# Designing a minibinder against a DUF3862 protein

Our target is the DUF3862 domain-containing protein from Brevibacillus brevis.

Target sequence: MSTPATSAPEATTPAATEKATITKSEFEQIENGMSFEEVKKIVGGEGELLAEVRKAGEEGHTIVYMYEGEGTIGANANFSFRGGILQVKSQIGLQ

Starting binder: EFEIEIFPFAATSNKEGWEDFKKAFKKVFKVLISEIAKDGGDEEAEKEAEEKIEKRIKKYQKKFNEYLNR

A model of the two together, with the target as the first chain:
Amino acid sequence: MSTPATSAPEATTPAATEKATITKSEFEQIENGMSFEEVKKIVGGEGELLAEVRKAGEEGHTIVYMYEGEGTIGANANFSFRGGILQVKSQIGLQ
Amino acid sequence: EFEIEIFPFAATSNKEGWEDFKKAFKKVFKVLISEIAKDGGDEEAEKEAEEKIEKRIKKYQKKFNEYLNR
């Protein structure tokens, strides 16, 4: 009985940040021209980084994020940001 | 400066629907890879993105297979 270990790495982790799923309604609220921060607020999380090219602040800085979605099996949405601003949005199977 | 809604459809719960879903998935990511490649791109970033796409397709295939067996 001498482990001061702190517990619950799998219980209380705020999974919403890693496992945020996007709905069709949320996808429709997201519009090109929004910042990445605005998109995160709408969905409630960051999703999975697919790619980052160059560094923030550089011309041509590009990030692509993928979100699992609510809907059919495999529903998802994807967002490409250039200079921190949404340029392309896409979805498959969201409801 | 583009605004694209690339494939607004619902997947079906049969095998043909899943083949169409996978084709749509790959087509969407070809567009996203093109965004990564603009202005000279980054081959490592493209490769990493393709690998993540492949993992996602395998994950969804697995879920679909489980659904069929239920």

Every structure and outcome here is a computed prediction, unconfirmed by experiment.

## 1. E5P/A10I

The sequence containing E5P/A10I is predicted to bind far more loosely. Initially, the binder's strand residue E5 grazes target K89, and its loop residue A10 grazes target T72 and G93. The mutant cannot be placed reliably, perhaps because proline disturbs the strand. Our starting design remains the incumbent, the best so far.

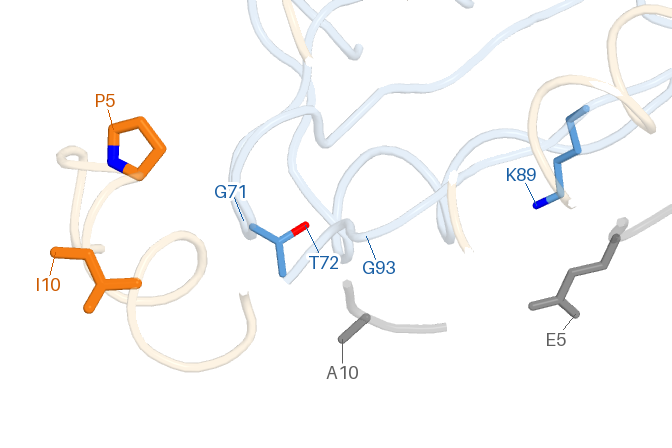
E5P/A10I overlaid on the earlier pose near target T72, K89 and G93, with old side chains gray, new ones orange and target residues blue. Dashes in these pictures mark polar contacts in a single prediction; some don't hold up in repeat predictions, and the text doesn't count them.

## 2. F9D/A10I/E35Y

With F9D/A10I/E35Y, the binder is expected to bind about as before. On its first helix, Y35 keeps glutamate's contact with target V88 and adds T62, S80 and R82. In its loop, D9 loses phenylalanine's faint contacts and I10 stays peripheral. We keep the incumbent.

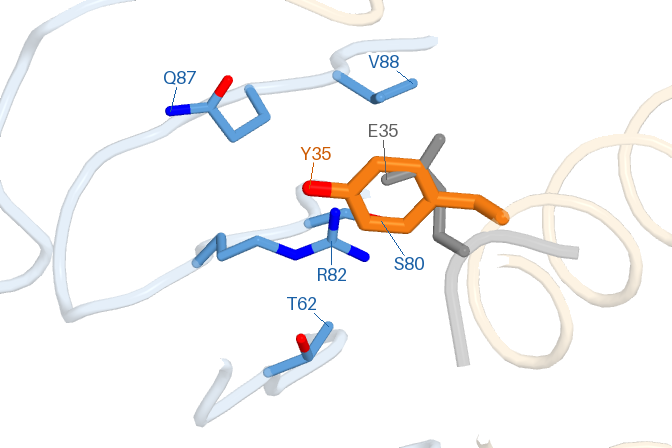
E35Y beside target T62, S80, R82 and V88.

## 3. F21Y/E35Y/A49F

If the binder acquires F21Y/E35Y/A49F, the modelled complex is less stable. Yet binder Y21 adds hydrogen bonds to target G74 and N76, Y35 meets target T62, R82 and Q87, and F49 covers target L50, A51 and V64. These contacts don't explain the loss.

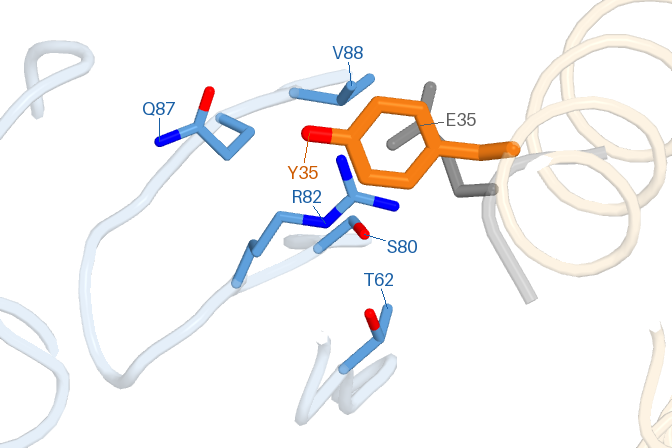
E35Y near target T62, R82 and Q87.

## 4. F7Y/V28I/E35N

The F7Y/V28I/E35N sequence has weaker predicted binding. In the incumbent, F7 brushes target Q91, V28 rests on target S90 and I92, and E35 on target V88. With the mutant's placement uncertain, we cannot trace the cause.

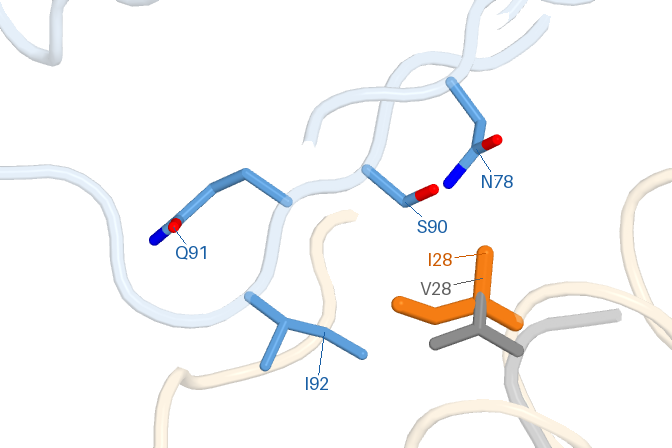
V28I beside target N78, S90, Q91 and I92.

## 5. P8V/V28I

Given P8V/V28I, the binder is predicted to bind far less readily. Its strand residue P8 originally skims target Q91, while V28 faces target S90 and I92 from the first helix. No dependable arrangement emerges to show what the replacements do.

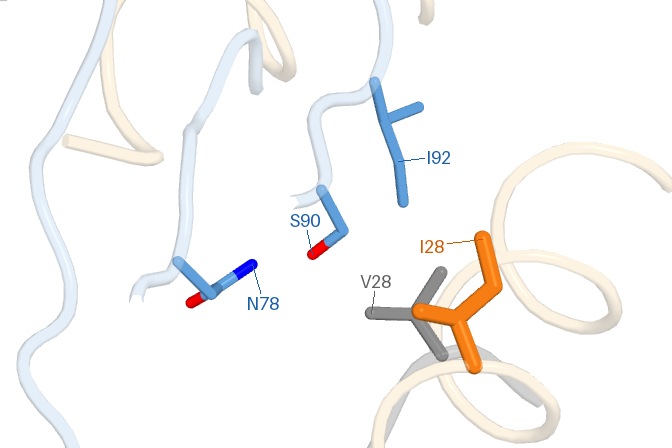
V28I overlaid on the earlier pose, with target N78, S90 and I92.

## 6. E5P/E35Y

Suppose we introduce E5P/E35Y: the computed complex is much less stable. Whether the old contacts with target K89 and V88 survive is unclear. Both mutants carrying binder P5 so far fare badly, which casts suspicion on that proline.

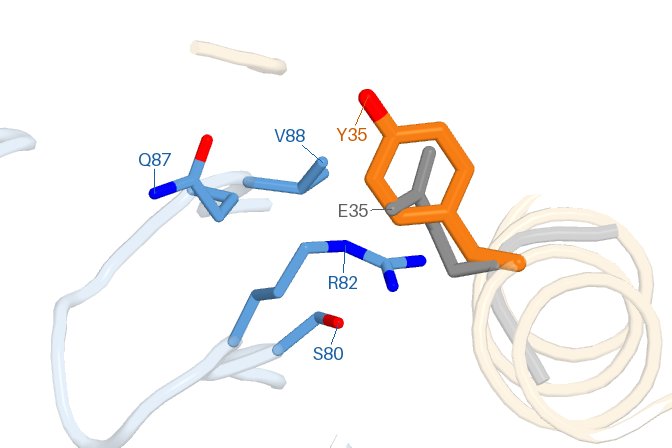
E35Y overlaid on the earlier pose, with target S80, R82, Q87 and V88.

## 7. P8V/E35Y

The sequence carrying P8V/E35Y is expected to hold the target far more loosely. The original residues lie against target Q91 and V88, but the mutant has no trustworthy placement to compare. The starting design still stands.

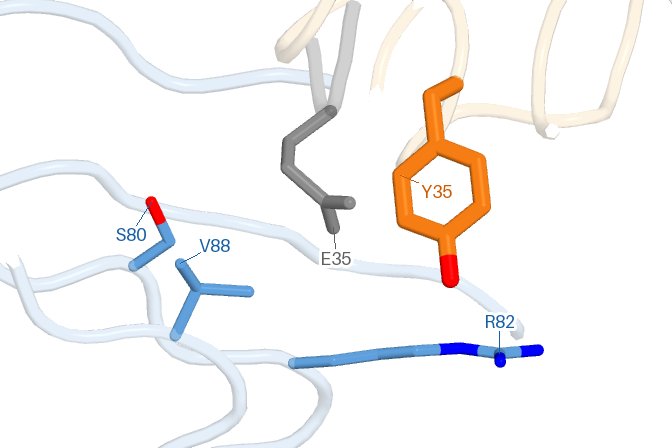
E35Y near target S80, R82 and V88.

## 8. F9D/A49F

With F9D/A49F, the binder is predicted to bind more readily. On its second helix, A49 hardly reaches target L50 and A51, whereas F49 lies against both, and V64 too. Binder D9 makes no lasting contact. Covering that hydrophobic patch plausibly helps, although neither change is tested alone and mutant 3 also carries F49. This becomes the incumbent.

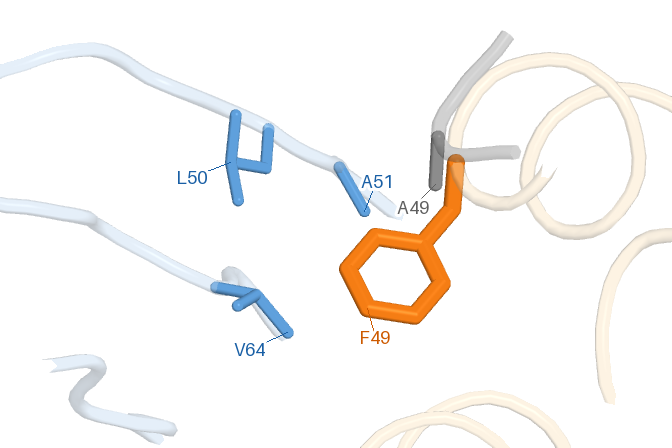
A49F beside target L50, A51 and V64.

## 9. E3R/P8V

If we add E3R/P8V, the modelled complex is more stable. Binder position 3 trades a glancing contact with target K89 for packing against N32. Where P8 has no steady partner, V8 forms backbone hydrogen bonds with target Q91 and G93 and touches I92. Valine supplies the backbone NH that proline lacks, probably extending the pairing between strands.

Elsewhere, binder I4 hydrogen-bonds to target N32, I6 meets target S90, and D9 forms a salt bridge with target K24. Recall that P8V appears in two earlier losses, so context seems to matter. Both changes carry forward.

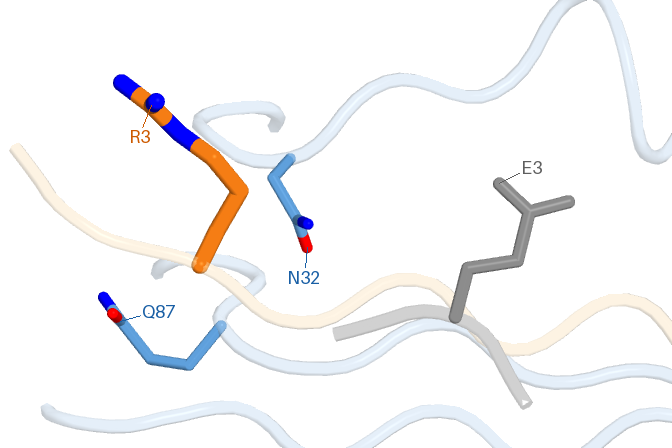
E3R near target N32 and Q87, with the old binder overlaid on the new pose.

## 10. E5P/V28I/D39V

The sequence containing E5P/V28I/D39V is computed to bind more loosely. Binder P5 and I28 keep their predecessors' partners. In a loop, V39 gains packing but gives up aspartate's salt bridge with target R82. Binder I4 also loses hydrogen bonds to target N32 and Q87, possibly through the neighbouring proline. Either loss could matter, and the incumbent stays.

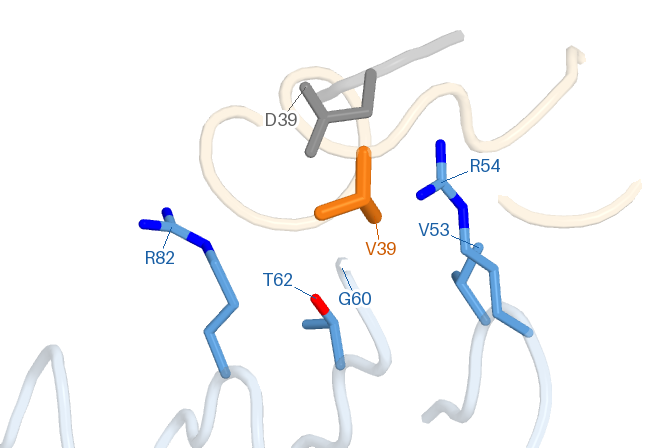
D39V among target V53, R54, G60, T62 and R82.

## 11. F7T/F21Y/K59R

Given F7T/F21Y/K59R, the binder is expected to bind more readily. Its position 7 shifts from target F27 and K89 to Q91. Binder Y21 preserves the ring's packing on target G74 and I92 and, now bearing a hydroxyl, hydrogen-bonds to N76 and the G74 backbone. Binder R59 retains lysine's salt bridge with target E68; R56 loses its own to that residue, and E5 gains one with target K89.

The tyrosine is an attractive explanation, but nothing isolates it. All three changes join the incumbent.

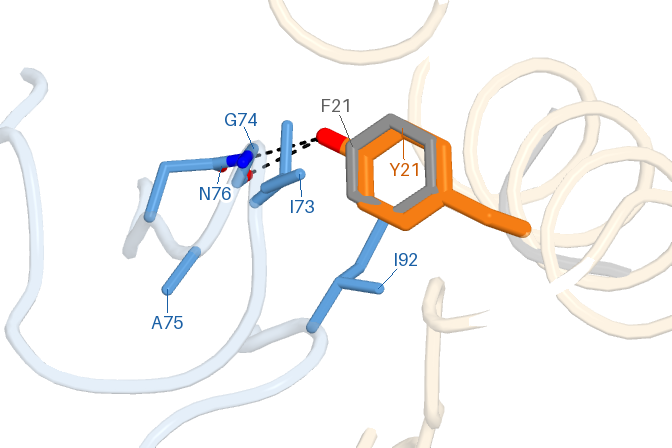
F21Y beside target G74, N76 and I92.

## 12. A10L/V28Q/R56Q

Should the binder acquire A10L/V28Q/R56Q, the predicted complex is far less stable. Its L10 stays marginal, and Q56 hydrogen-bonds to target E48 instead of N78. Binder Q28 adds hydrogen bonds to target N76, N78 and S90. Why the loss? Those bonds may not repay stripping water from glutamine, and position 56 surrenders a positive charge near acidic target residues.

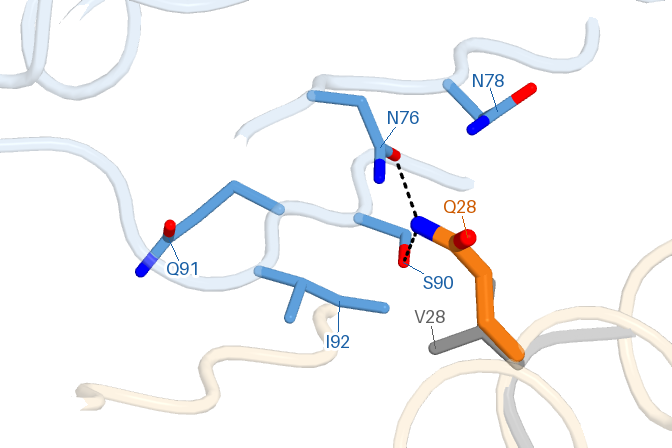
V28Q among target N76, N78, S90 and I92.

## 13. T12F/R56K

The T12F/R56K sequence has looser predicted binding. Binder K56 exchanges a hydrogen bond to target N78 for salt bridges with E48 and E68. But the binder's loop residue T12 hydrogen-bonds to target T72 and I73, whereas F12 merely leans on T72. Losing that polar anchor is the likelier cost.

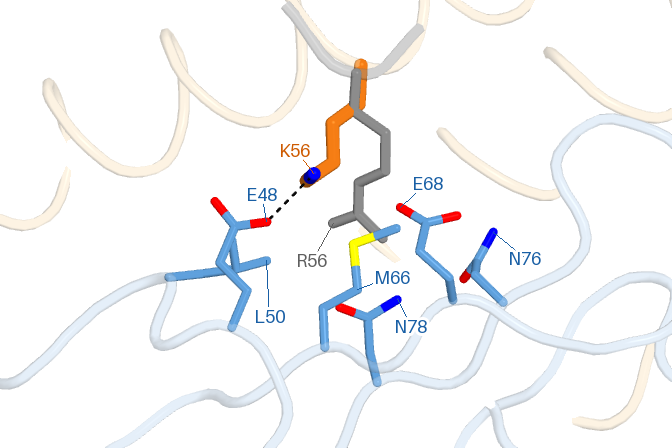
R56K near target E48, M66, E68 and N78.

## 14. D42L/R59N

With D42L/R59N, the modelled binder binds far less readily. Its loop residue L42 makes less contact with target V53 than aspartate does, and the short, neutral N59 loses the salt bridge to target E68. Either could contribute. Mutant 11 remains the incumbent.

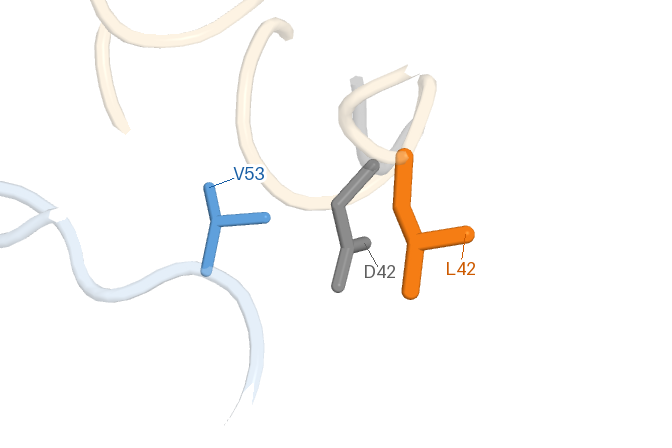
D42L beside target V53.

## 15. V28I/R56K

If the binder takes on V28I/R56K, the computed complex is more stable. Its I28 brings a larger hydrophobic group to the same target residues, S90 and I92. Binder K56 stays against target M66 and again swaps the N78 hydrogen bond for bridges to E48 and E68. This strengthens our suspicion of T12F in mutant 13, though we cannot divide the credit here. We keep both changes.

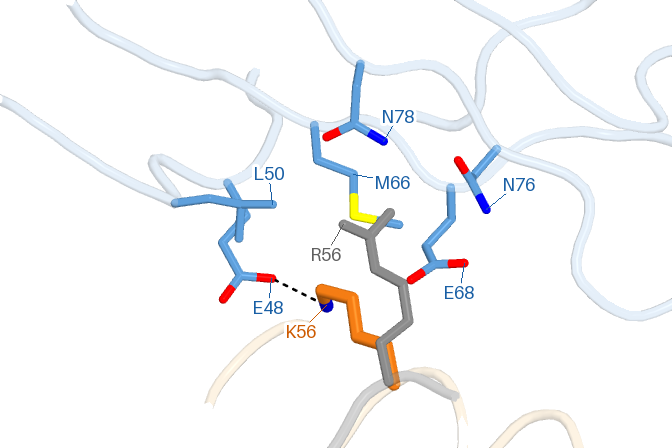
R56K with target E48, M66, E68 and N78.

## 16. A10I/N14I

The sequence carrying A10I/N14I is predicted to bind much more loosely. Binder I10 settles against target I92, which alanine only grazes, and the previously unengaged position 14 brushes target I73. However, binder T12 loses its hydrogen bonds to target T72, and R3 its bond to target Q87. The added bulk may displace the loop.

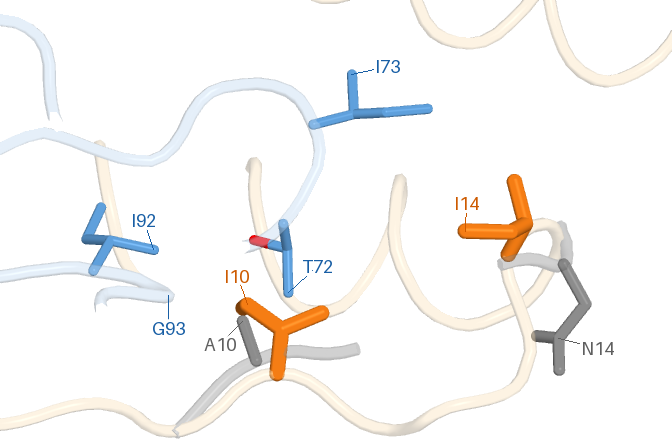
A10I/N14I near target T72, I73, I92 and G93.

## 17. I4R/E35M

Given I4R/E35M, the binder is expected to bind less readily. Its R4 preserves isoleucine's contacts. Binder M35 still meets target S80 and V88 but loses a backbone hydrogen bond to R82, and binder R3 loses its bond to target Q87. These losses may outweigh relieving the repulsion between binder K38 and target R82.

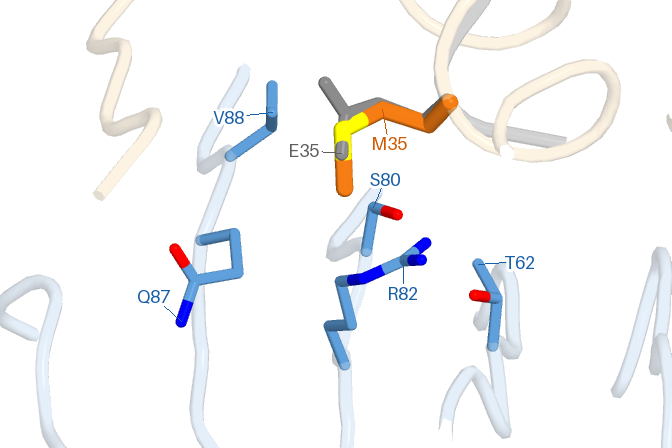
E35M beside target S80, R82, Q87 and V88.

## What this target wants

The best design overall is mutant 15, predicted to bind far better than the start, with a confidently modelled interface. It carries E3R/F7T/P8V/F9D/F21Y/V28I/A49F/R56K/K59R.

Final sequence: EFRIEITVDAATSNKEGWEDYKKAFKKIFKVLISEIAKDGGDEEAEKEFEEKIEKKIKRYQKKFNEYLNR

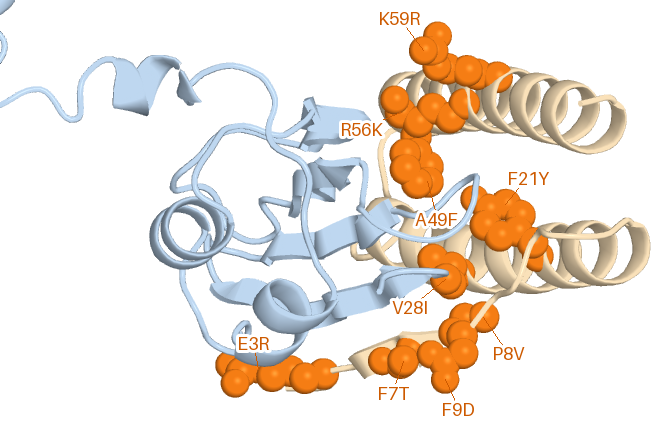
The final complex, with the target pale blue, the binder pale orange and side chains that differ from the start as orange spheres.

Remembering that the changes always come in groups, what do the predictions favor? First, a binder strand whose positions 4, 6 and 8 pair with the target backbone from Q87 to G93. Second, hydrophobic cover: binder Y21, F25 and I28 around target I92, and binder L32, I36 and F49 over the patch around target A51 and V64. Third, matched polar partners: binder T12 with target T72, Y21 with target N76, a positive residue at 56 for target E48 and E68, and aspartates at 9 and 39 for target K24 and R82.

The predictions lean against designs with proline at binder position 5, glutamine at 28, neutral residues at 56 or 59, or hydrophobic replacements at loop positions 12, 14, 39 and 42. No mutant replacing E35 comes out ahead. Extra packing looks most promising when the existing strand pairing and loop hydrogen bonds survive.